Side-chain replacements in a nanobody modelled against PduH

A tryptophan on a helix of the propanediol utilization protein PduH, from Eubacteriales, lay at the centre of the site examined here. Other aromatic residues and several glutamates surrounded it, and a β-strand ran alongside. The binder was a nanobody (VHH) of 124 residues.

Target sequence: MNASQIAMTKPTVHVLCSPDVPEKAFWQLLYGMEEEGIPCETWTKMEGDALSMAWEGAQASRLGVGVGMDGQDAVLHVSKFDFGQPLFRIPVRSAGQVRILGANAARLVKKLPLKPLEGR

Starting nanobody: QVQLQESGGGLVQTGGSLRLSCKASGRTFSDASVAWSRQAPGKQREFVASINWTDGSTYYSGSVKGRFTVSRDNAKETVYLQMNDLKPEDSAVYYCAARVTERRGDEDKLRFYWGRGTQVTVSS

Modelled complex:
């Protein structure tokens, strides 16, 4: 991205999803993030798991925050964290927790207290 | 750029029916997923239903399954939500949103467009 494109774009949380992410989980993540008012950019990738996609998203995000989702897990990662130690990892089929994960991605950017999540 | 406009909301008695419309203007819905959500006062926005524009597949929340039907009309660039057997707890502002896929090879970009909402009120 050249300097002109950078000046014209807002920084965003990066969300990377595999094609097998349940439809409800996908929208719940977005609703959680939208409620907190932080923009995201989202891609579908054919290869990768939730952990690797979250880490990749965090590294590419100017906000340093990434979310990865596959058919099993949703992961919230931070650019300063070690690859194997994400901030949160939850089952993707837990739609209420996925919504909270999205809210926490935004809250992390805003430096607000995170909502509790149960998972690994 | 796509703009979405919901319509068809209103006041209806318990047990009644309404049909909501979500009409796109600007570009077409090709390669899109369109979702309905709703938000009642003091509550968080919740997923209601969605339809994949290309293959017609649908998904529903448990609270509306069997009562609501999402459908599309390609010629009119419109998605519908048929709501039957309405209950007071269905009262909310109903929103549509579109997720449009921009094909880029192994990493497709997703674009989002949000509607402004239409009020549904179900009286006892």

All structures were predicted, and each effect came from comparing computed interfaces, with nothing measured in the laboratory. Residues were numbered sequentially along each chain, without an antibody numbering scheme.

In the starting model, the target's tryptophan, W27, was surrounded by binder residues A35, F47, A97 and R99. The nanobody's framework covered target Y31, while part of CDR3 paired backbone to backbone with target T42, T44 and M46. Each trial made one replacement in the reference, meaning the best design up to that point, and was compared with it.

Trial 1. R99E reversed a charge in CDR3, where the arginine had formed a salt bridge with target E23 and lain against target F26 and W27. The predicted loss was large, and the reference was retained. The variant could not be placed on the target with confidence. A glutamate here probably turned attraction to E23 into repulsion, while offering the aromatic rings a shorter side chain.

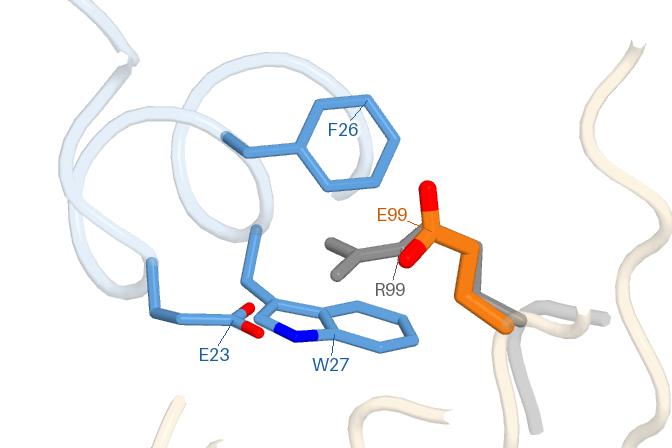
R99E beside target E23, F26 and W27, with the old side chain in gray, the new one in orange and the target's residues in blue. In every panel, a dashed line is a polar contact in that particular model; the text counts only contacts that most of the models share.

Trial 2. F112W enlarged a CDR3 ring that had rested on target F26, L30 and T42. This variant was predicted to bind far more weakly and was set aside. No reliable binding arrangement emerged, which suggested that the hydrophobic space between the target's helix and strand was too tight for an indole.

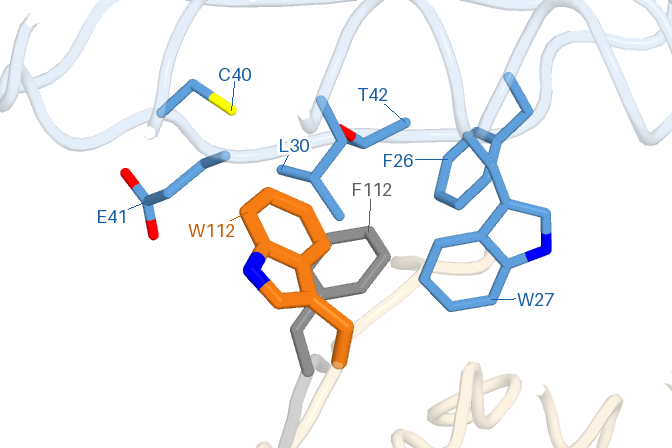
F112W with target F26, W27, L30, C40, E41 and T42.

Trial 3. S33G removed a CDR1 side chain from a residue that had been hydrogen-bonded to target E23. A large predicted loss followed, so the serine stayed. The modelled complex was too uncertain for its contacts to be interpreted. Glycine may have left too little to meet E23, or made the loop more flexible; the result did not show that the hydrogen bond itself was required.

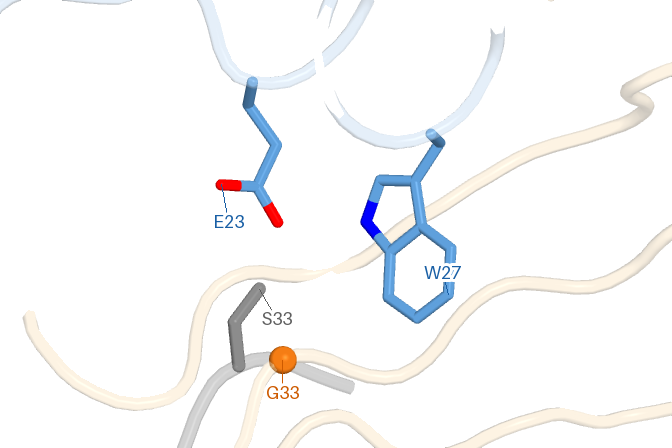
S33G near target E23 and W27.

Trial 4. D55G replaced a CDR2 aspartate that had made no persistent contact with the target. The variant was predicted to bind much more weakly and was dropped. Its position on the target was uncertain, and the interface contacts offered no explanation. An indirect effect on the shape of CDR2 was possible.

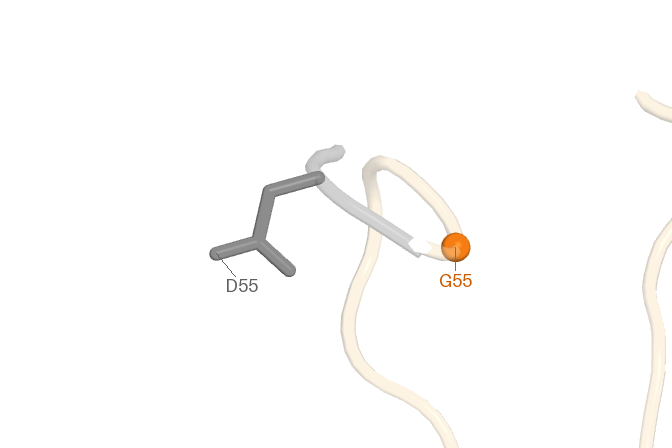
D55G, with the variant superimposed on the earlier design's pose and no target residue near enough to be drawn.

Trial 5. R99M put a long, neutral side chain in place of the CDR3 arginine that paired with target E23 and touched target F26 and W27. The result was a predicted loss, smaller than with glutamate, and arginine was kept. Methionine still touched the same target residues but could form no salt bridge. Elsewhere, binder W114 reached target E34, while binder R45, Y59 and F112 lost contact with target Y31, E23 and F26, respectively. The order of arginine, methionine and glutamate suggested that packing preserved part of this position's contribution and that positive charge added to it.

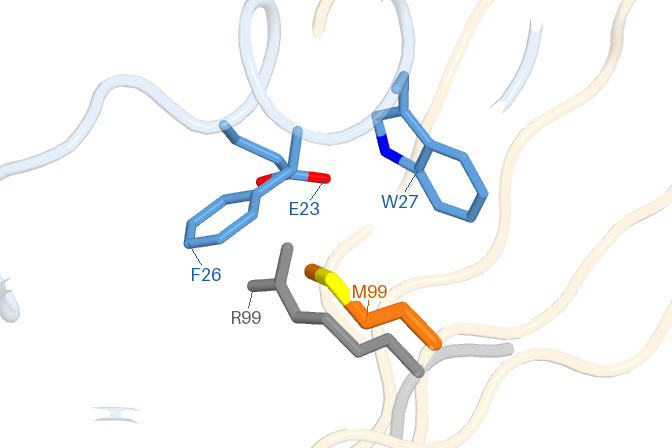
R99M with target E23, F26 and W27.

Trial 6. A97W introduced a large aromatic group at the base of CDR3, where the alanine's methyl group had touched target W27. Predicted binding fell sharply, leaving the reference unchanged. There was no dependable model of the complex. The small alanine had probably left room for the target's tryptophan, and a second indole would have competed for that space.

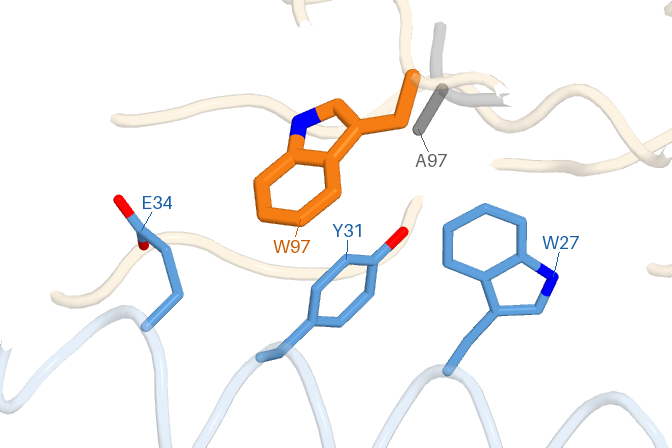
A97W with target W27, Y31 and E34.

Trial 7. D106Y altered a CDR3 residue whose backbone had been hydrogen-bonded to that of target M46. This replacement gave a large predicted loss and was not carried forward. The variant had no well-defined placement. Tyrosine could in principle have made the same backbone bond, so the contacts did not explain the result, although added bulk or an altered loop conformation might have disturbed the pairing.

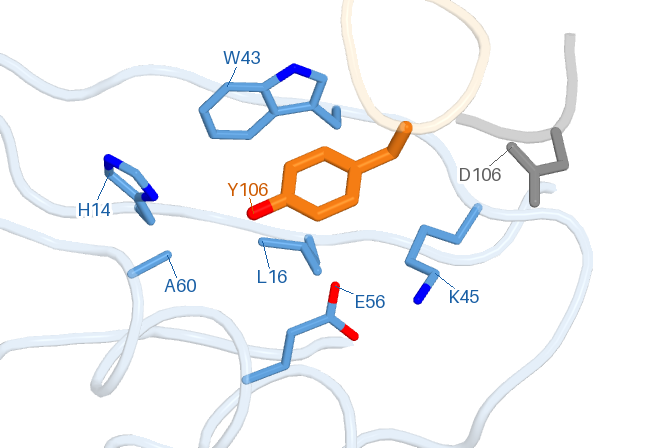
D106Y, with the variant superimposed on the earlier design's pose, near target H14, L16, W43, K45, E56 and A60.

Trial 8. K109I exchanged a CDR3 lysine that had lain against target E41 and W43 and formed a salt bridge with E41. With isoleucine, the nanobody was predicted to bind far more weakly, and the lysine remained. No trustworthy complex was obtained. The charge was gone, but shape may have mattered more, since a short, β-branched side chain might not have reached across E41 and W43 as lysine did.

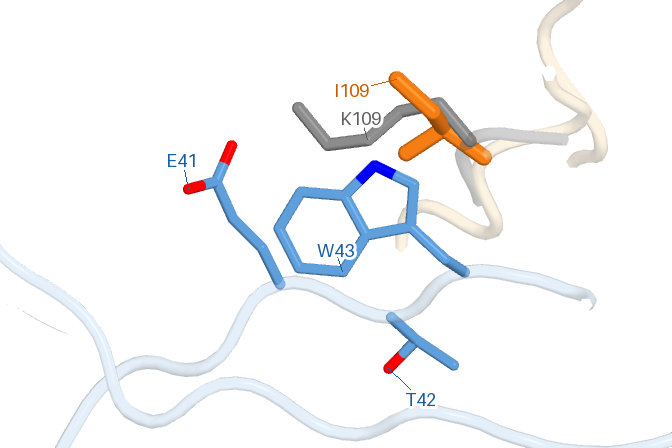
K109I with target E41, T42 and W43.

Trial 9. S33E placed a longer, acidic side chain at the CDR1 position that had been hydrogen-bonded to target E23. The variant was predicted to bind much more tightly and became the reference. E33 packed against E23 despite their like charges, and binder F112 and W114 both gained contact with target W27. Because the hydrogen bond was lost, it was evidently dispensable. Together with the glycine result, this suggested that filling the space beside E23 helped to seat the nanobody. The positive charge of binder R99, also next to E23, may have eased the repulsion, but the contacts did not fully account for so large a gain.

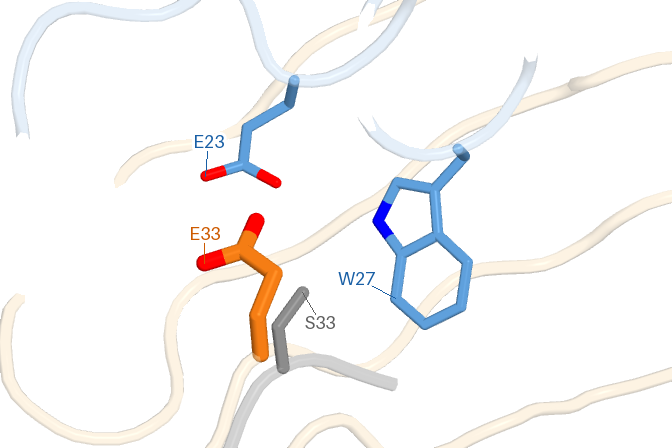
S33E near target E23 and W27.

Trial 10. A98W enlarged a CDR3 alanine that had only grazed target W27. Predicted binding was essentially unchanged, and the reference carrying E33 was kept. The tryptophan made no lasting contact with the target, although binder L110 gained one with target T44. Unlike its neighbour at 97, this side chain probably pointed away from the interface, where bulk brought neither benefit nor penalty.

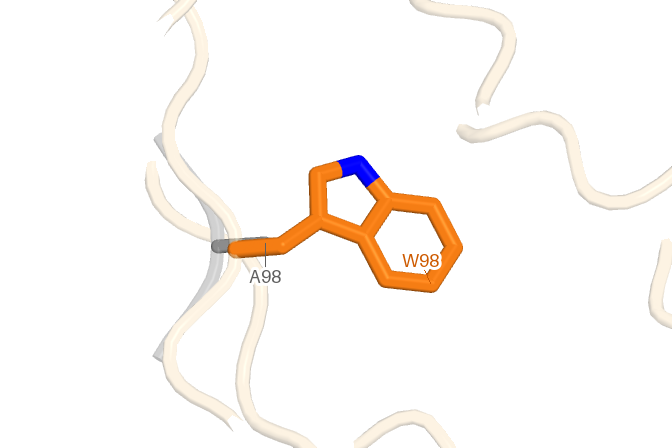
A98W, with no target residue near enough to be drawn.

Trial 11. E107L replaced a CDR3 glutamate that had touched target K45 and sat close to the like charge of target E56. A predicted gain resulted, and this variant took over as the reference. Leucine kept the contact with K45 and also packed against target W43. It probably relieved the repulsion from E56 while offering a nonpolar surface to the indole and to the hydrocarbon part of the lysine, though these effects could not be separated.

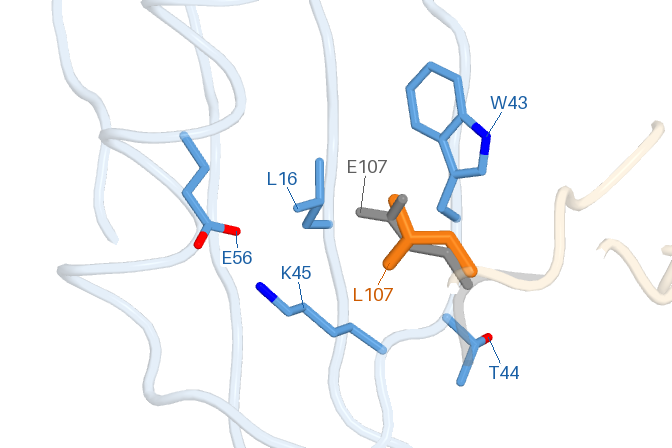
E107L with target L16, W43, T44, K45 and E56.

Trial 12. L107F substituted an aromatic ring for that leucine, which had rested on target W43 and K45. The nanobody was then predicted to bind more weakly, so leucine was retained. Phenylalanine touched target K45 and E56 but no longer W43, and binder Q44 lost its contact with target E35. Hydrophobicity alone therefore seemed insufficient: the larger, flat ring apparently fitted less well against W43.

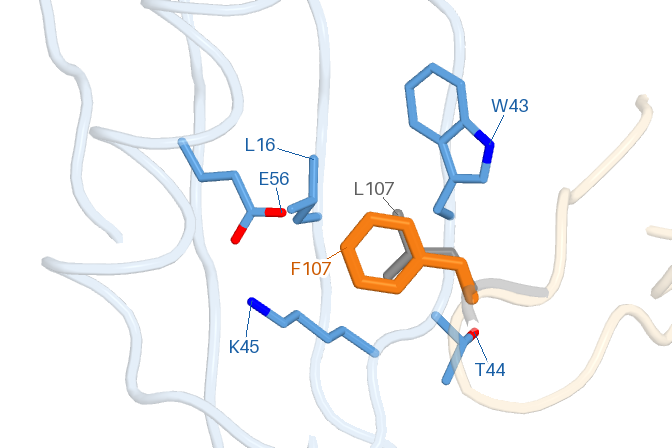
L107F with target L16, W43, T44, K45 and E56.

Trial 13. F112I reduced the CDR3 side chain that, in the current reference, touched target F26, W27, L30 and T42. The variant was predicted to bind more tightly and was adopted as the reference. Isoleucine remained against F26, W27 and L30 but gave up T42. Predicted binding thus improved from tryptophan to phenylalanine to isoleucine, consistent with a confined hydrophobic space in which a compact fit mattered more than reaching further residues.

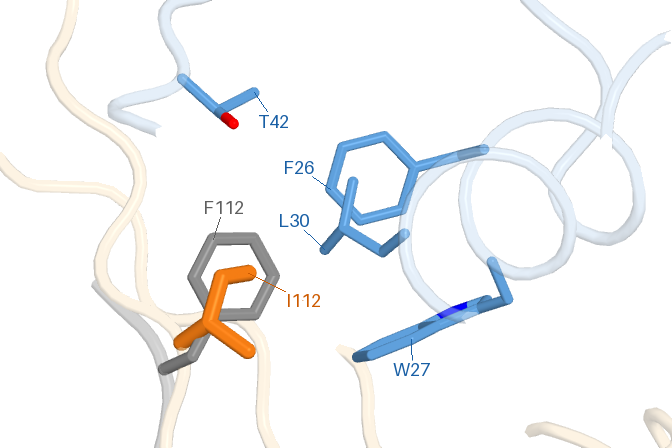
F112I with target F26, W27, L30 and T42.

Trial 14. K109Y put an aromatic residue in place of the CDR3 lysine that lay across target E41 and W43 and was salt-bridged to E41. There was no appreciable predicted gain or loss, and the reference stood. Tyrosine packed against both residues without the salt bridge. Reach across this surface therefore appeared more important than charge, although the comparison with isoleucine was imperfect because that trial had used an earlier reference.

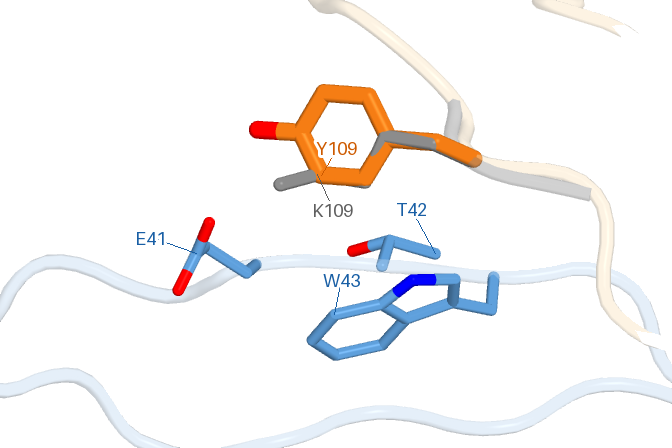
K109Y with target E41, T42 and W43.

Trial 15. Y59L changed a CDR2 tyrosine that had touched target E23 in the starting model but made no stable contact in the current reference. Predicted binding stayed about the same, and the replacement was not adopted. Leucine only brushed target E23 and K24, while binder I112 lost contact with target W27. The position seemed too peripheral for either side chain to contribute much.

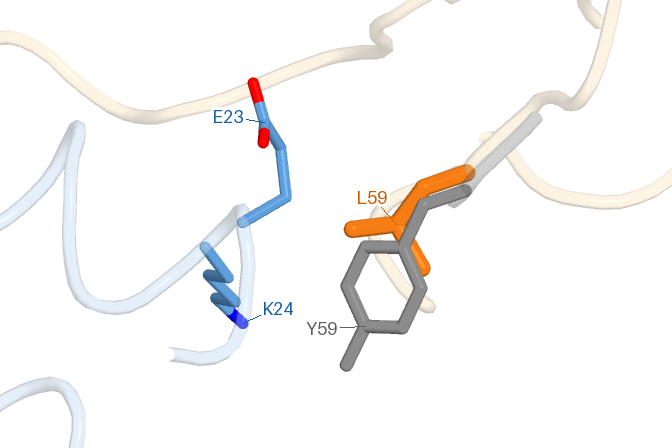
Y59L near target E23 and K24.

The best design overall was that of trial 13, carrying S33E, E107L and F112I. It was predicted to bind much more tightly than the starting nanobody, and its interface was modelled with confidence.

Final nanobody: QVQLQESGGGLVQTGGSLRLSCKASGRTFSDAEVAWSRQAPGKQREFVASINWTDGSTYYSGSVKGRFTVSRDNAKETVYLQMNDLKPEDSAVYYCAARVTERRGDLDKLRIYWGRGTQVTVSS

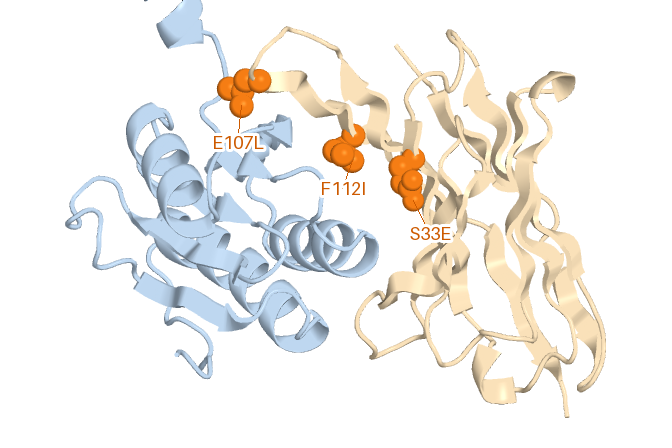
The final complex, with the target in pale blue, the binder in pale orange and the side chains that differ from the start as orange spheres.

The predictions favored a binder that enclosed target W27 and its hydrophobic neighbours without crowding them. This called for a small residue at binder position 97, a compact aliphatic one at 112, and arginine at 99 to cover target F26 and W27 while pairing with E23. Glutamate was preferred at binder 33, despite the nearby like charge. Binder A35, S37, R45, F47 and W114 completed the modelled surface against the target's helix, but were not varied.

Along the target's strand, the final model retained backbone bonds from binder D108 and L110 to target T44 and T42. The predictions favored leucine at binder 107, against target L16, W43 and K45, and a far-reaching side chain such as lysine or tyrosine at 109. They disfavored tryptophan at binder 97 or 112, loss of the positive charge at 99, glycine at 33 or 55, tyrosine at 106, glutamate or phenylalanine at 107, and isoleucine at 109. The replacements tried at 59 and 98 made little predicted difference.